The target is a DUF4219 domain-containing protein from the myrtle rust fungus Austropuccinia psidii MF-1, and the sequence used may be just one domain of it. The site is mostly helical, with some loop, and mixes hydrophobic side chains with polar and acidic ones. The binder is a 120-residue nanobody, numbered sequentially rather than by an antibody scheme. All structures and binding effects described here were computed, not measured.

Target sequence: MLEKSTETKELNIPTLDGSNYSQWHIRMKIHLQSKDLLDVCEKPLSEDANTTAASKWKKASHEAINIIISRISDRVFLEVVNPTTTEKADLLWSKIKNQYASV

Starting nanobody: QVQLQESGGGLVQAGGSLRLSCAASGRTSSIFAMAWFRQTPGKEREFVAAINLISGTTLYADSVKGRLTISRGNAKNTVSLQMNVLKPDDTAVYYCAAFWITSSGPGRYWGQGTQVTVSS

Computed backbone of the complex, before any changes:
């Protein structure tokens, strides 16, 4: 489907700045789903995953993180990036939701 | 306090390469990541690349993936950004950042920035 690197700016995903989570989340979710990366953001690695499944999860998780951080502001980056969220997309995704989604 | 010193910026033709470096000094023990951000006039700073100094994991913005490489430098508390196949759109001030977290919360330090200019 996508034969070239598609920048998230070109997909009209706004930069998350703390005031626009709903707009950012909807567009980011659609983008991640189109790349088959939404599952690694919404579910942790299965505890019974074999070596191959774990490797695929980690690669997909890393790709998802790169996409997500391309569309967050430097102030949001400070709040959500930590030693574990740089490694696990599900933790980054949930951290952003917890910090910026209104109840 | 942490001090960050960037170097390696300059003028380069499109398609060319540059290598930026950033050295951290001072109270560096709590730093878990170092990163590069860039800014053009009238725009917000945008993320370029980061490295988790604990795990070695590298992260890249979509716009630079495959062209820019962040790595640890030869000296302690140093990171480099190898920039290849540069485009006019890569023209910006490049800022090094260091990220740390303590029981008091997260923090970051910015360098002074180094200009990269890519001419067509």
């Amino acid at each position: 489907m996508l034969e070239k690197s598609t920048e998230t700016k070109e997909l009209n995903i706004p930069t998350l700045d703390g005031s626009n989570y709903s707009q950012w989340h909807i567009r980011m979710k659609i983008h991640l789903q189109s790349k088959d990366l939404l599952d690694v953001c919404e579910k942790p690695l299965s505890e019974d995953a074999n070596t191959t499944a774990a490797s695929k999860w980690k690669k997909a998780s890393h790709e998802a993180i790169n996409i997500i951080i391309s569309r967050i502001s430097d102030r949001v980056f400070l709040e959500v990036v930590n030693p574990t969220t740089t490694e696990k997309a599900d933790l980054l995704w949930s951290k952003i939701k917890n910090q910026y989604a209104s109840v | 306090q942490v001090q960050l010193q960037e170097s390696g910026g300059g003028l380069v033709q499109a398609g060319g390469s540059l290598r930026l470096s950033c050295a951290a000094s001072g109270r560096t023990s709590s730093i878990f990541a170092m990163a590069w951000f860039r800014q053009t006039p009238g725009k917000e700073r945008e993320f370029v690349a980061a490295i988790n100094l604990i795990s070695g994991t590298t992260l890249y913005a979509d716009s630079v993936k495959g062209r820019l490489t962040i790595s640890r430098g030869n000296a302690k508390n140093t990171v480099s950004l190898q920039m290849n196949v540069l485009k006019p759109d890569d023209t910006a001030v490049y800022y090094c950042a260091a990220f740390w977290i303590t029981s008091s919360g997260p923090g970051r330090y910015w360098g002074q920035g180094t200009q990269v200019t890519v001419s067509s």

In the starting model, the nanobody's CDR2 gathered around the target's Pro83, Thr86 and Glu87, and the strand following it ran along the target helix from His62 to Ser70. CDR1 met the target loop from Val81 to Pro83, while CDR3 and several framework residues covered the target's Asp74, Phe77 and Leu78. Every mutation below was in the nanobody.

In the first round, Leu59→Pro in CDR2 was strongly disfavored by the calculation. The leucine had rested against the target's Ile65, Ile69 and Thr86, and with proline no reliable complex emerged. Proline cannot reach as far into that largely hydrophobic patch. It probably also distorted a strand whose neighboring residues hydrogen-bonded to the target through their backbone.

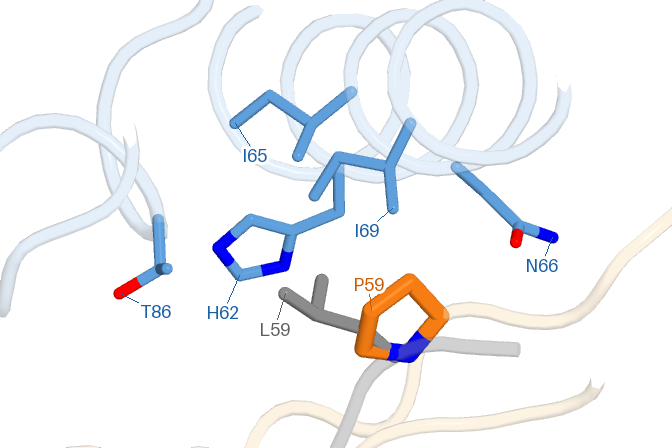
Leu59→Pro beside the target's His62, Ile65, Asn66, Ile69 and Thr86, with the old side chain gray, the new one orange and target residues blue. Dashes in these pictures mark polar contacts in a single prediction; only those that persist from model to model count as bonds in the text.

Next came Ile101→Phe in CDR3, and predicted affinity fell. The isoleucine had only grazed the target's Pro83, and the variant could not be placed with confidence. So marginal a contact explains little, though a rigid aromatic ring may have been hard to accommodate there.

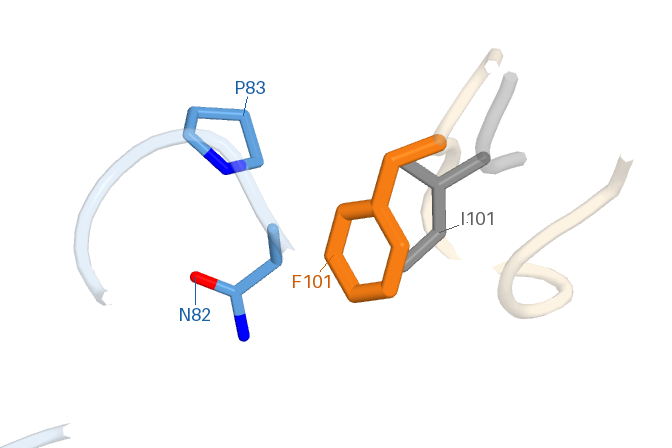
Ile101→Phe, with the target's Asn82 and Pro83.

Thr58→Ser in CDR2 was predicted to be deleterious. Thr58 had hydrogen-bonded to the target's His62 through its backbone, which serine shares, yet the variant's binding mode was uncertain. The contacts do not account for this. Serine favors an extended strand less than threonine does, so the effect may have been on the nanobody's own shape.

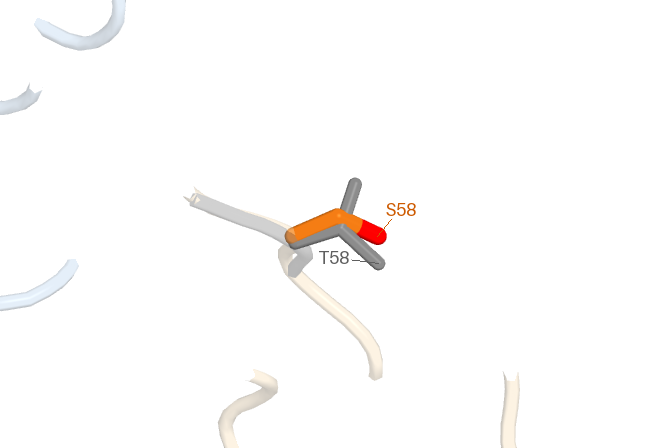
Thr58→Ser, with no target residue near enough to be drawn.

With Arg108→Val in CDR3, the modelled interface improved. The arginine had hydrogen-bonded to the backbone of the target's Asp74 and leaned on Leu78, whereas valine kept only the Leu78 contact. Elsewhere, the nanobody's Arg45 gained a salt bridge to Asp74, and its Glu46 lost one to the target's Lys9. A compact hydrophobic side chain plausibly suited Leu78 while leaving Arg45 to pair with the acid. This variant became the best design so far, and Val108 was carried forward.

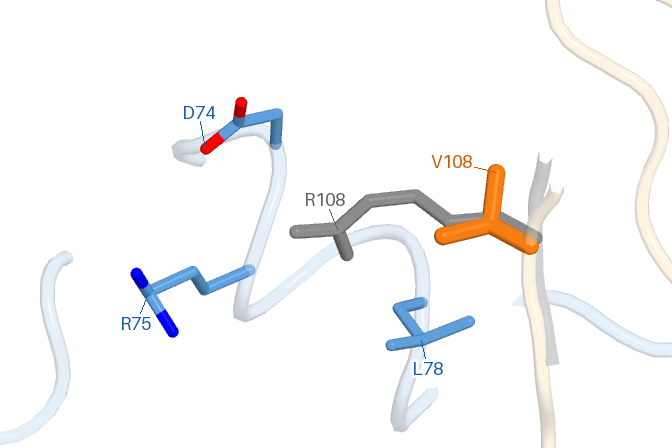
Arg108→Val, with the target's Asp74, Arg75 and Leu78.

On that background, Ser55→Ala in CDR2 was expected to reduce affinity sharply. The serine hydroxyl had hydrogen-bonded to the target's Glu87, as had the nanobody's Asn52 and Thr57. Alanine lacks just that hydroxyl, and no dependable pose was found for it, which suggests that the carboxylate needed this partner.

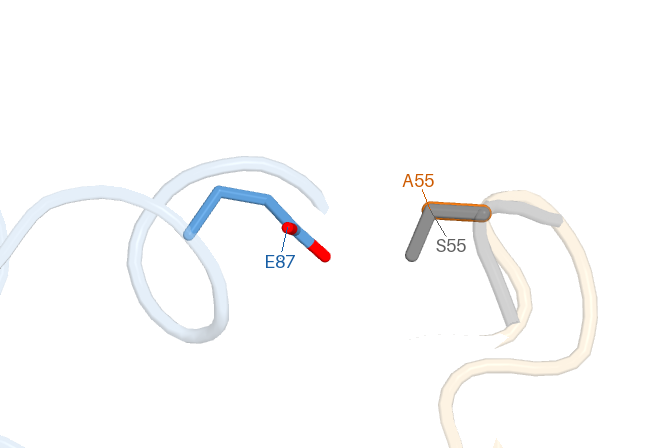
Ser55→Ala laid onto the earlier design's pose, with the target's Glu87.

At the same position, Ser55→Ile caused a steep fall in predicted affinity. Again the model could not settle on a complex. Isoleucine offers more hydrophobic surface than alanine but no donor for the target's Glu87, so the missing hydrogen bond is the simplest explanation for both results.

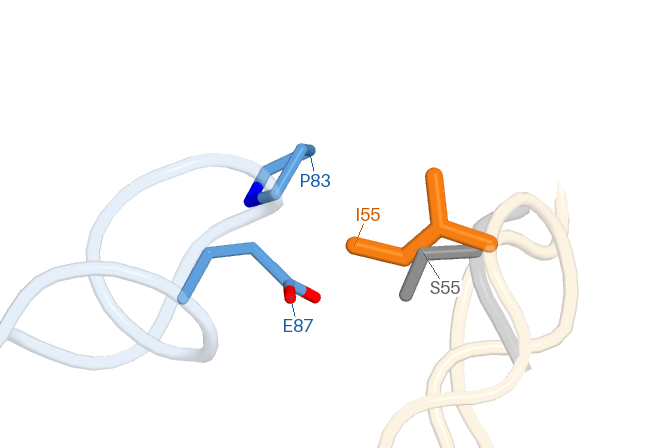
Ser55→Ile laid onto the earlier design's pose, with the target's Pro83 and Glu87.

Gly107→Leu in CDR3 was predicted to be highly deleterious. The glycine had made only glancing contact with the target's Leu78. A leucine might seem a natural partner for it, but the variant had no convincing bound arrangement. The loop may have needed glycine's backbone freedom, or there may have been no room for a side chain.

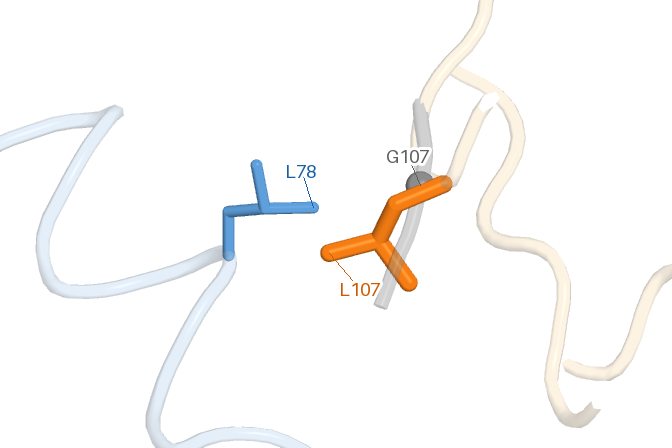
Gly107→Leu laid onto the earlier design's pose, with the target's Leu78.

In CDR1, Phe32→Trp was strongly favored by the calculation. The phenylalanine had lain against the target's Val81, Asn82 and Pro83, and tryptophan preserved those contacts while extending to Thr86. Its broader ring system probably covered this surface more completely, and proline in particular stacks well against aromatic faces. The design carrying Trp32 and Val108 was now the best so far.

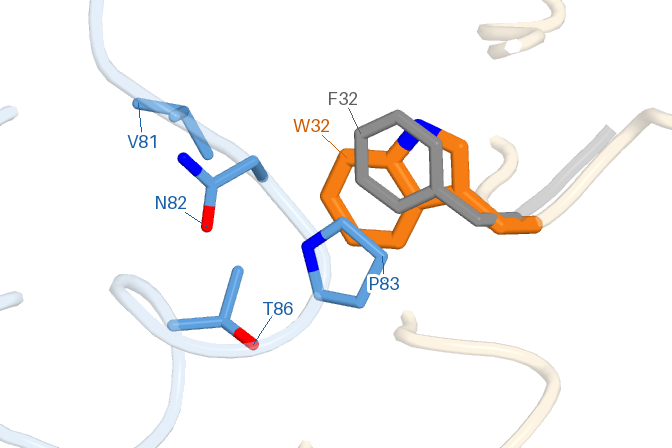
Phe32→Trp, with the target's Val81, Asn82, Pro83 and Thr86.

Predicted affinity dropped heavily in the following round, with Trp32→Asp. Where the indole had spanned the target's Val81, Asn82, Pro83 and Thr86, aspartate gave no trustworthy pose. A short, charged side chain would leave most of that surface uncovered and would be costly to bury against valine and proline.

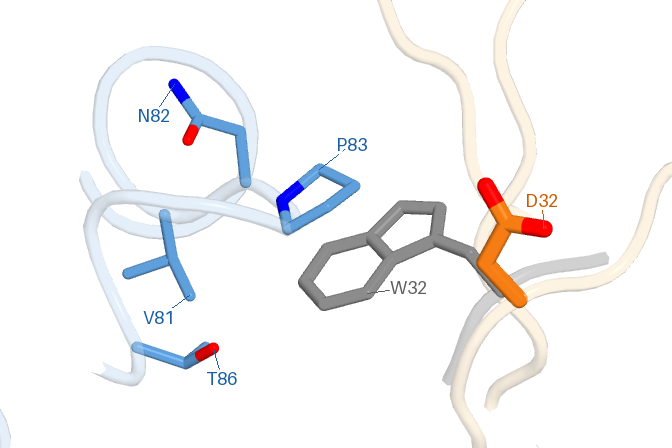
Trp32→Asp laid onto the earlier design's pose, with the target's Val81, Asn82, Pro83 and Thr86.

Back in CDR2, Thr58→Gln was predicted to be neutral. The backbone hydrogen bond to the target's His62 persisted, and the longer side chain picked up no new contact. That fits a position that engages the target through its main chain. The best design so far kept its threonine.

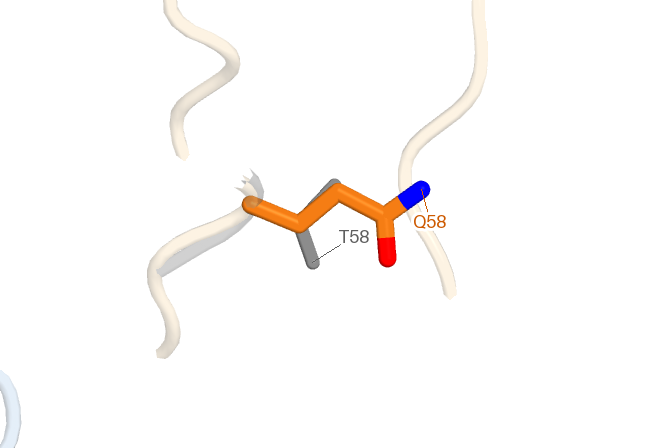
Thr58→Gln, with no target residue within drawing range.

The modelled interface deteriorated badly with Val108→Pro. Valine had sat against the target's Leu78, but the proline variant could not be positioned reliably. Although similar in size, proline restricts the backbone and removes its amide hydrogen. Since both arginine and valine had supported a complex, a distorted CDR3 is a likely cause.

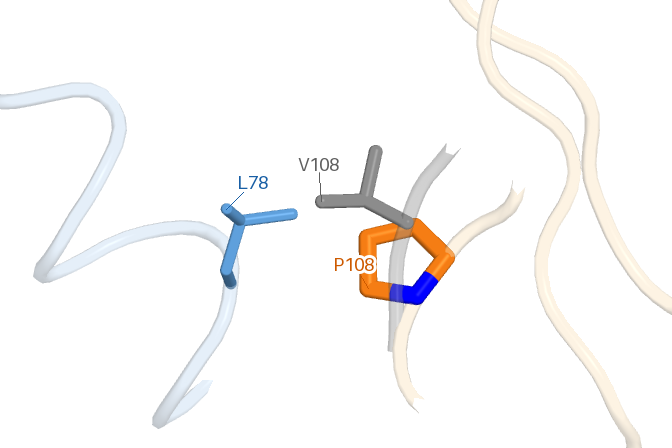
Val108→Pro, with the target's Leu78.

Thr58→Val left predicted affinity essentially unchanged and was not kept. The backbone bond to the target's His62 survived once more. Valine has threonine's shape without its hydroxyl, so that group appeared dispensable. Threonine, valine and glutamine all suit a strand better than serine, which could explain the pattern, although serine was tried on an earlier design.

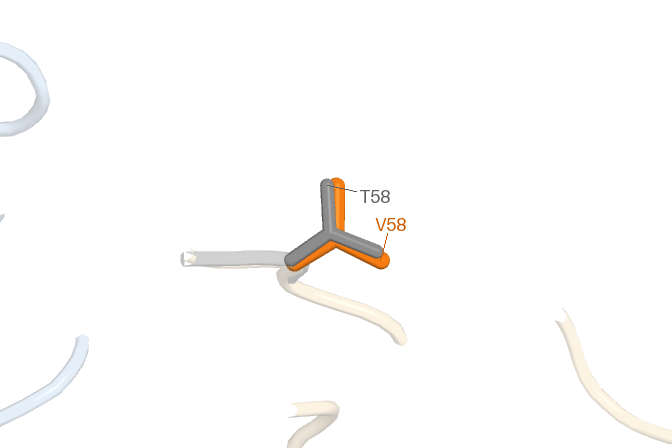
Thr58→Val, shown without target residues because none lies close enough.

The calculation weighed heavily against Trp32→Ser. The tryptophan's packing on the target's Val81, Asn82, Pro83 and Thr86 gave way to an ill-defined complex. Serine is uncharged, so charge alone was unlikely to explain the aspartate result. Both small polar residues lack the broad face that phenylalanine and, more fully, tryptophan presented.

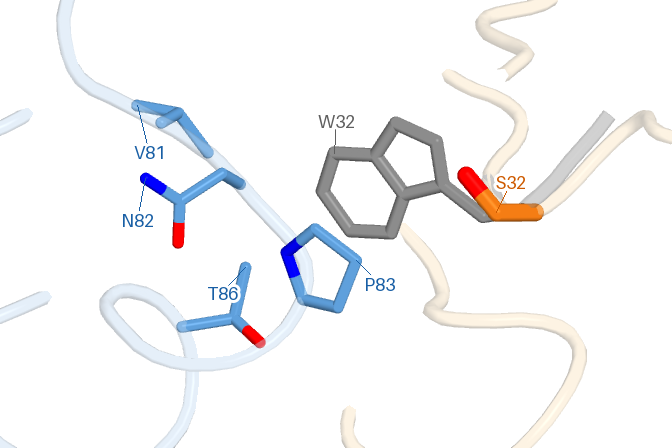
Trp32→Ser laid onto the earlier design's pose, with the target's Val81, Asn82, Pro83 and Thr86.

Thr57→Leu in CDR2 was expected to reduce affinity greatly. Threonine had both hydrogen-bonded to the target's Glu87 and packed against it. Leucine touched His62, Thr86 and Glu87 but could not form the bond. The nanobody's Asn52 also lost its hydrogen bonds to Glu87 and the Pro83 backbone, and its Ile54 came away from Pro83. The wider packing apparently did not compensate for a disturbed loop.

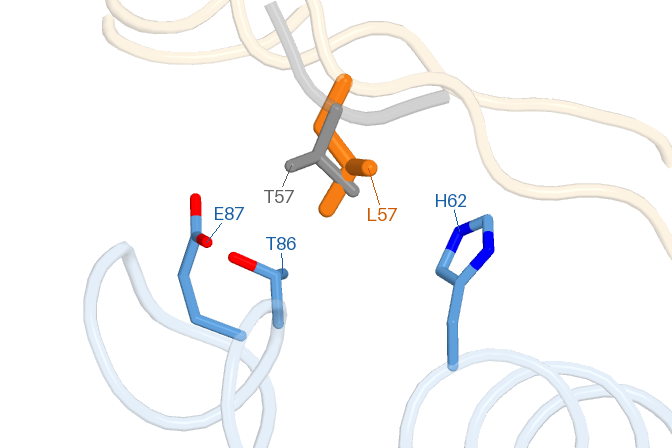
Thr57→Leu, with the target's His62, Thr86 and Glu87.

In CDR3, Phe99→Pro produced a large fall in predicted affinity. In the best design so far, the phenylalanine nestled against the target's Phe77 and Leu78, while the variant yielded no credible complex. Proline removed the aromatic ring and may also have bent the base of the loop, and this round could not separate those effects.

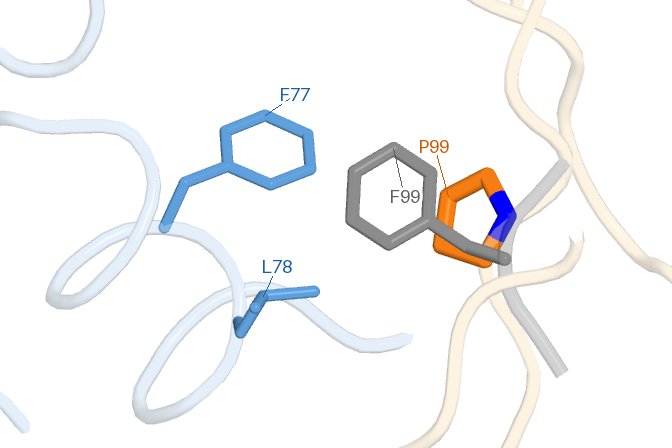
Phe99→Pro, with the target's Phe77 and Leu78.

Thr57→Ser was predicted to be strongly deleterious. Serine retained the hydrogen bond to the target's Glu87 but no longer packed against it. The nanobody's Asn52 lost its bonds to Thr86 and the Pro83 backbone, and its Ile54 again parted from Pro83. A hydroxyl alone thus seemed insufficient, and threonine's methyl group probably helped to seat CDR2.

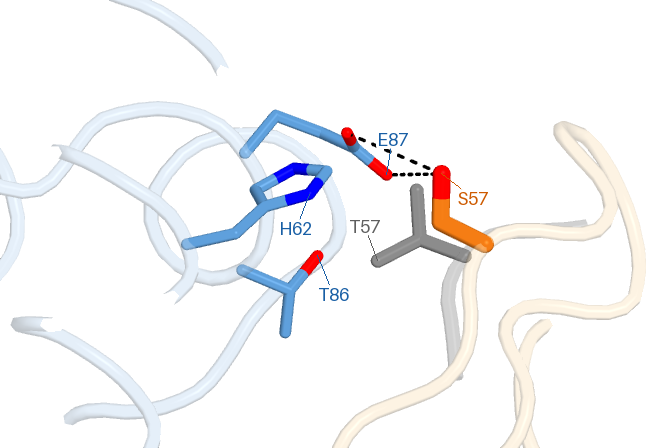
Thr57→Ser, with the target's His62, Thr86 and Glu87.

With Phe99→Glu, the modelled interface deteriorated severely. The ring that had contacted the target's Phe77 and Leu78 was gone, and the pose became unreliable. Glutamate would put a charge against a hydrophobic patch. Because it imposes none of proline's backbone restraint, losing the ring is the likeliest common cause at this position.

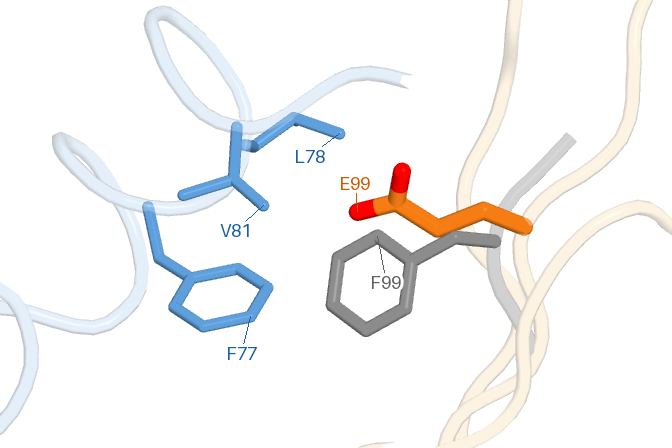
Phe99→Glu laid onto the earlier design's pose, with the target's Phe77, Leu78 and Val81.

Thr57→Ala was heavily disfavored by the calculation. Alanine has neither the hydroxyl nor the branch with which threonine had engaged the target's Glu87, and its placement remained unresolved. Taken with leucine and serine, this suggested that the position needed hydrogen bonding and compact packing together.

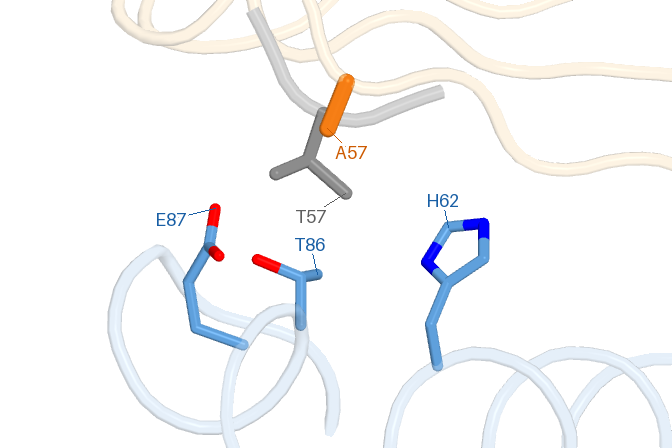
Thr57→Ala, with the target's His62, Thr86 and Glu87.

The best design overall carried Arg108→Val and Phe32→Trp. Its interface was modelled with confidence, and its predicted affinity was far above that of the starting nanobody.

Final nanobody: QVQLQESGGGLVQAGGSLRLSCAASGRTSSIWAMAWFRQTPGKEREFVAAINLISGTTLYADSVKGRLTISRGNAKNTVSLQMNVLKPDDTAVYYCAAFWITSSGPGVYWGQGTQVTVSS

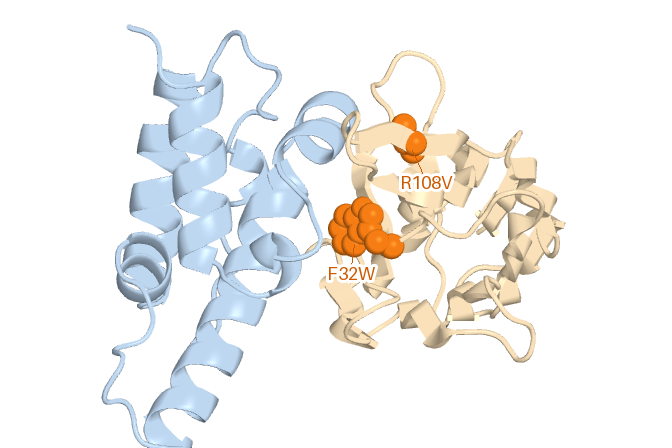
The final complex, with the target pale blue, the nanobody pale orange and the side chains that differ from the start as orange spheres.

For this target, the predictions favor broad hydrophobic cover beside a precise polar network. The target's Val81, Asn82, Pro83 and Thr86 are best met by a large aromatic at nanobody position 32, with tryptophan preferred to phenylalanine. Its Phe77 and Leu78 suit a phenylalanine at 99 and a compact valine at 108, and its Ile65 and Ile69 suit a leucine at 59. The target's Glu87 calls for hydrogen-bond donors, with serine at 55 and specifically threonine at 57. The nanobody's Asn52 joins that network, and its Phe37, Arg45, Phe47, Ile54 and Trp110 also contact the target, but none of these was mutated, so their importance is inferred from the model alone.

Nanobody residues 58, 60 and 62 bond through their backbone to the target's His62, Asn66 and Ser70, and position 58 accepts threonine, valine or glutamine, though apparently not serine. The predictions argue against proline at 59, 99 or 108, small polar or acidic replacements for the aromatics at 32 and 99, and loss of the hydroxyls facing Glu87. They also disfavor added bulk at 101 and 107, where a light contact with the target did not mean there was useful space to fill.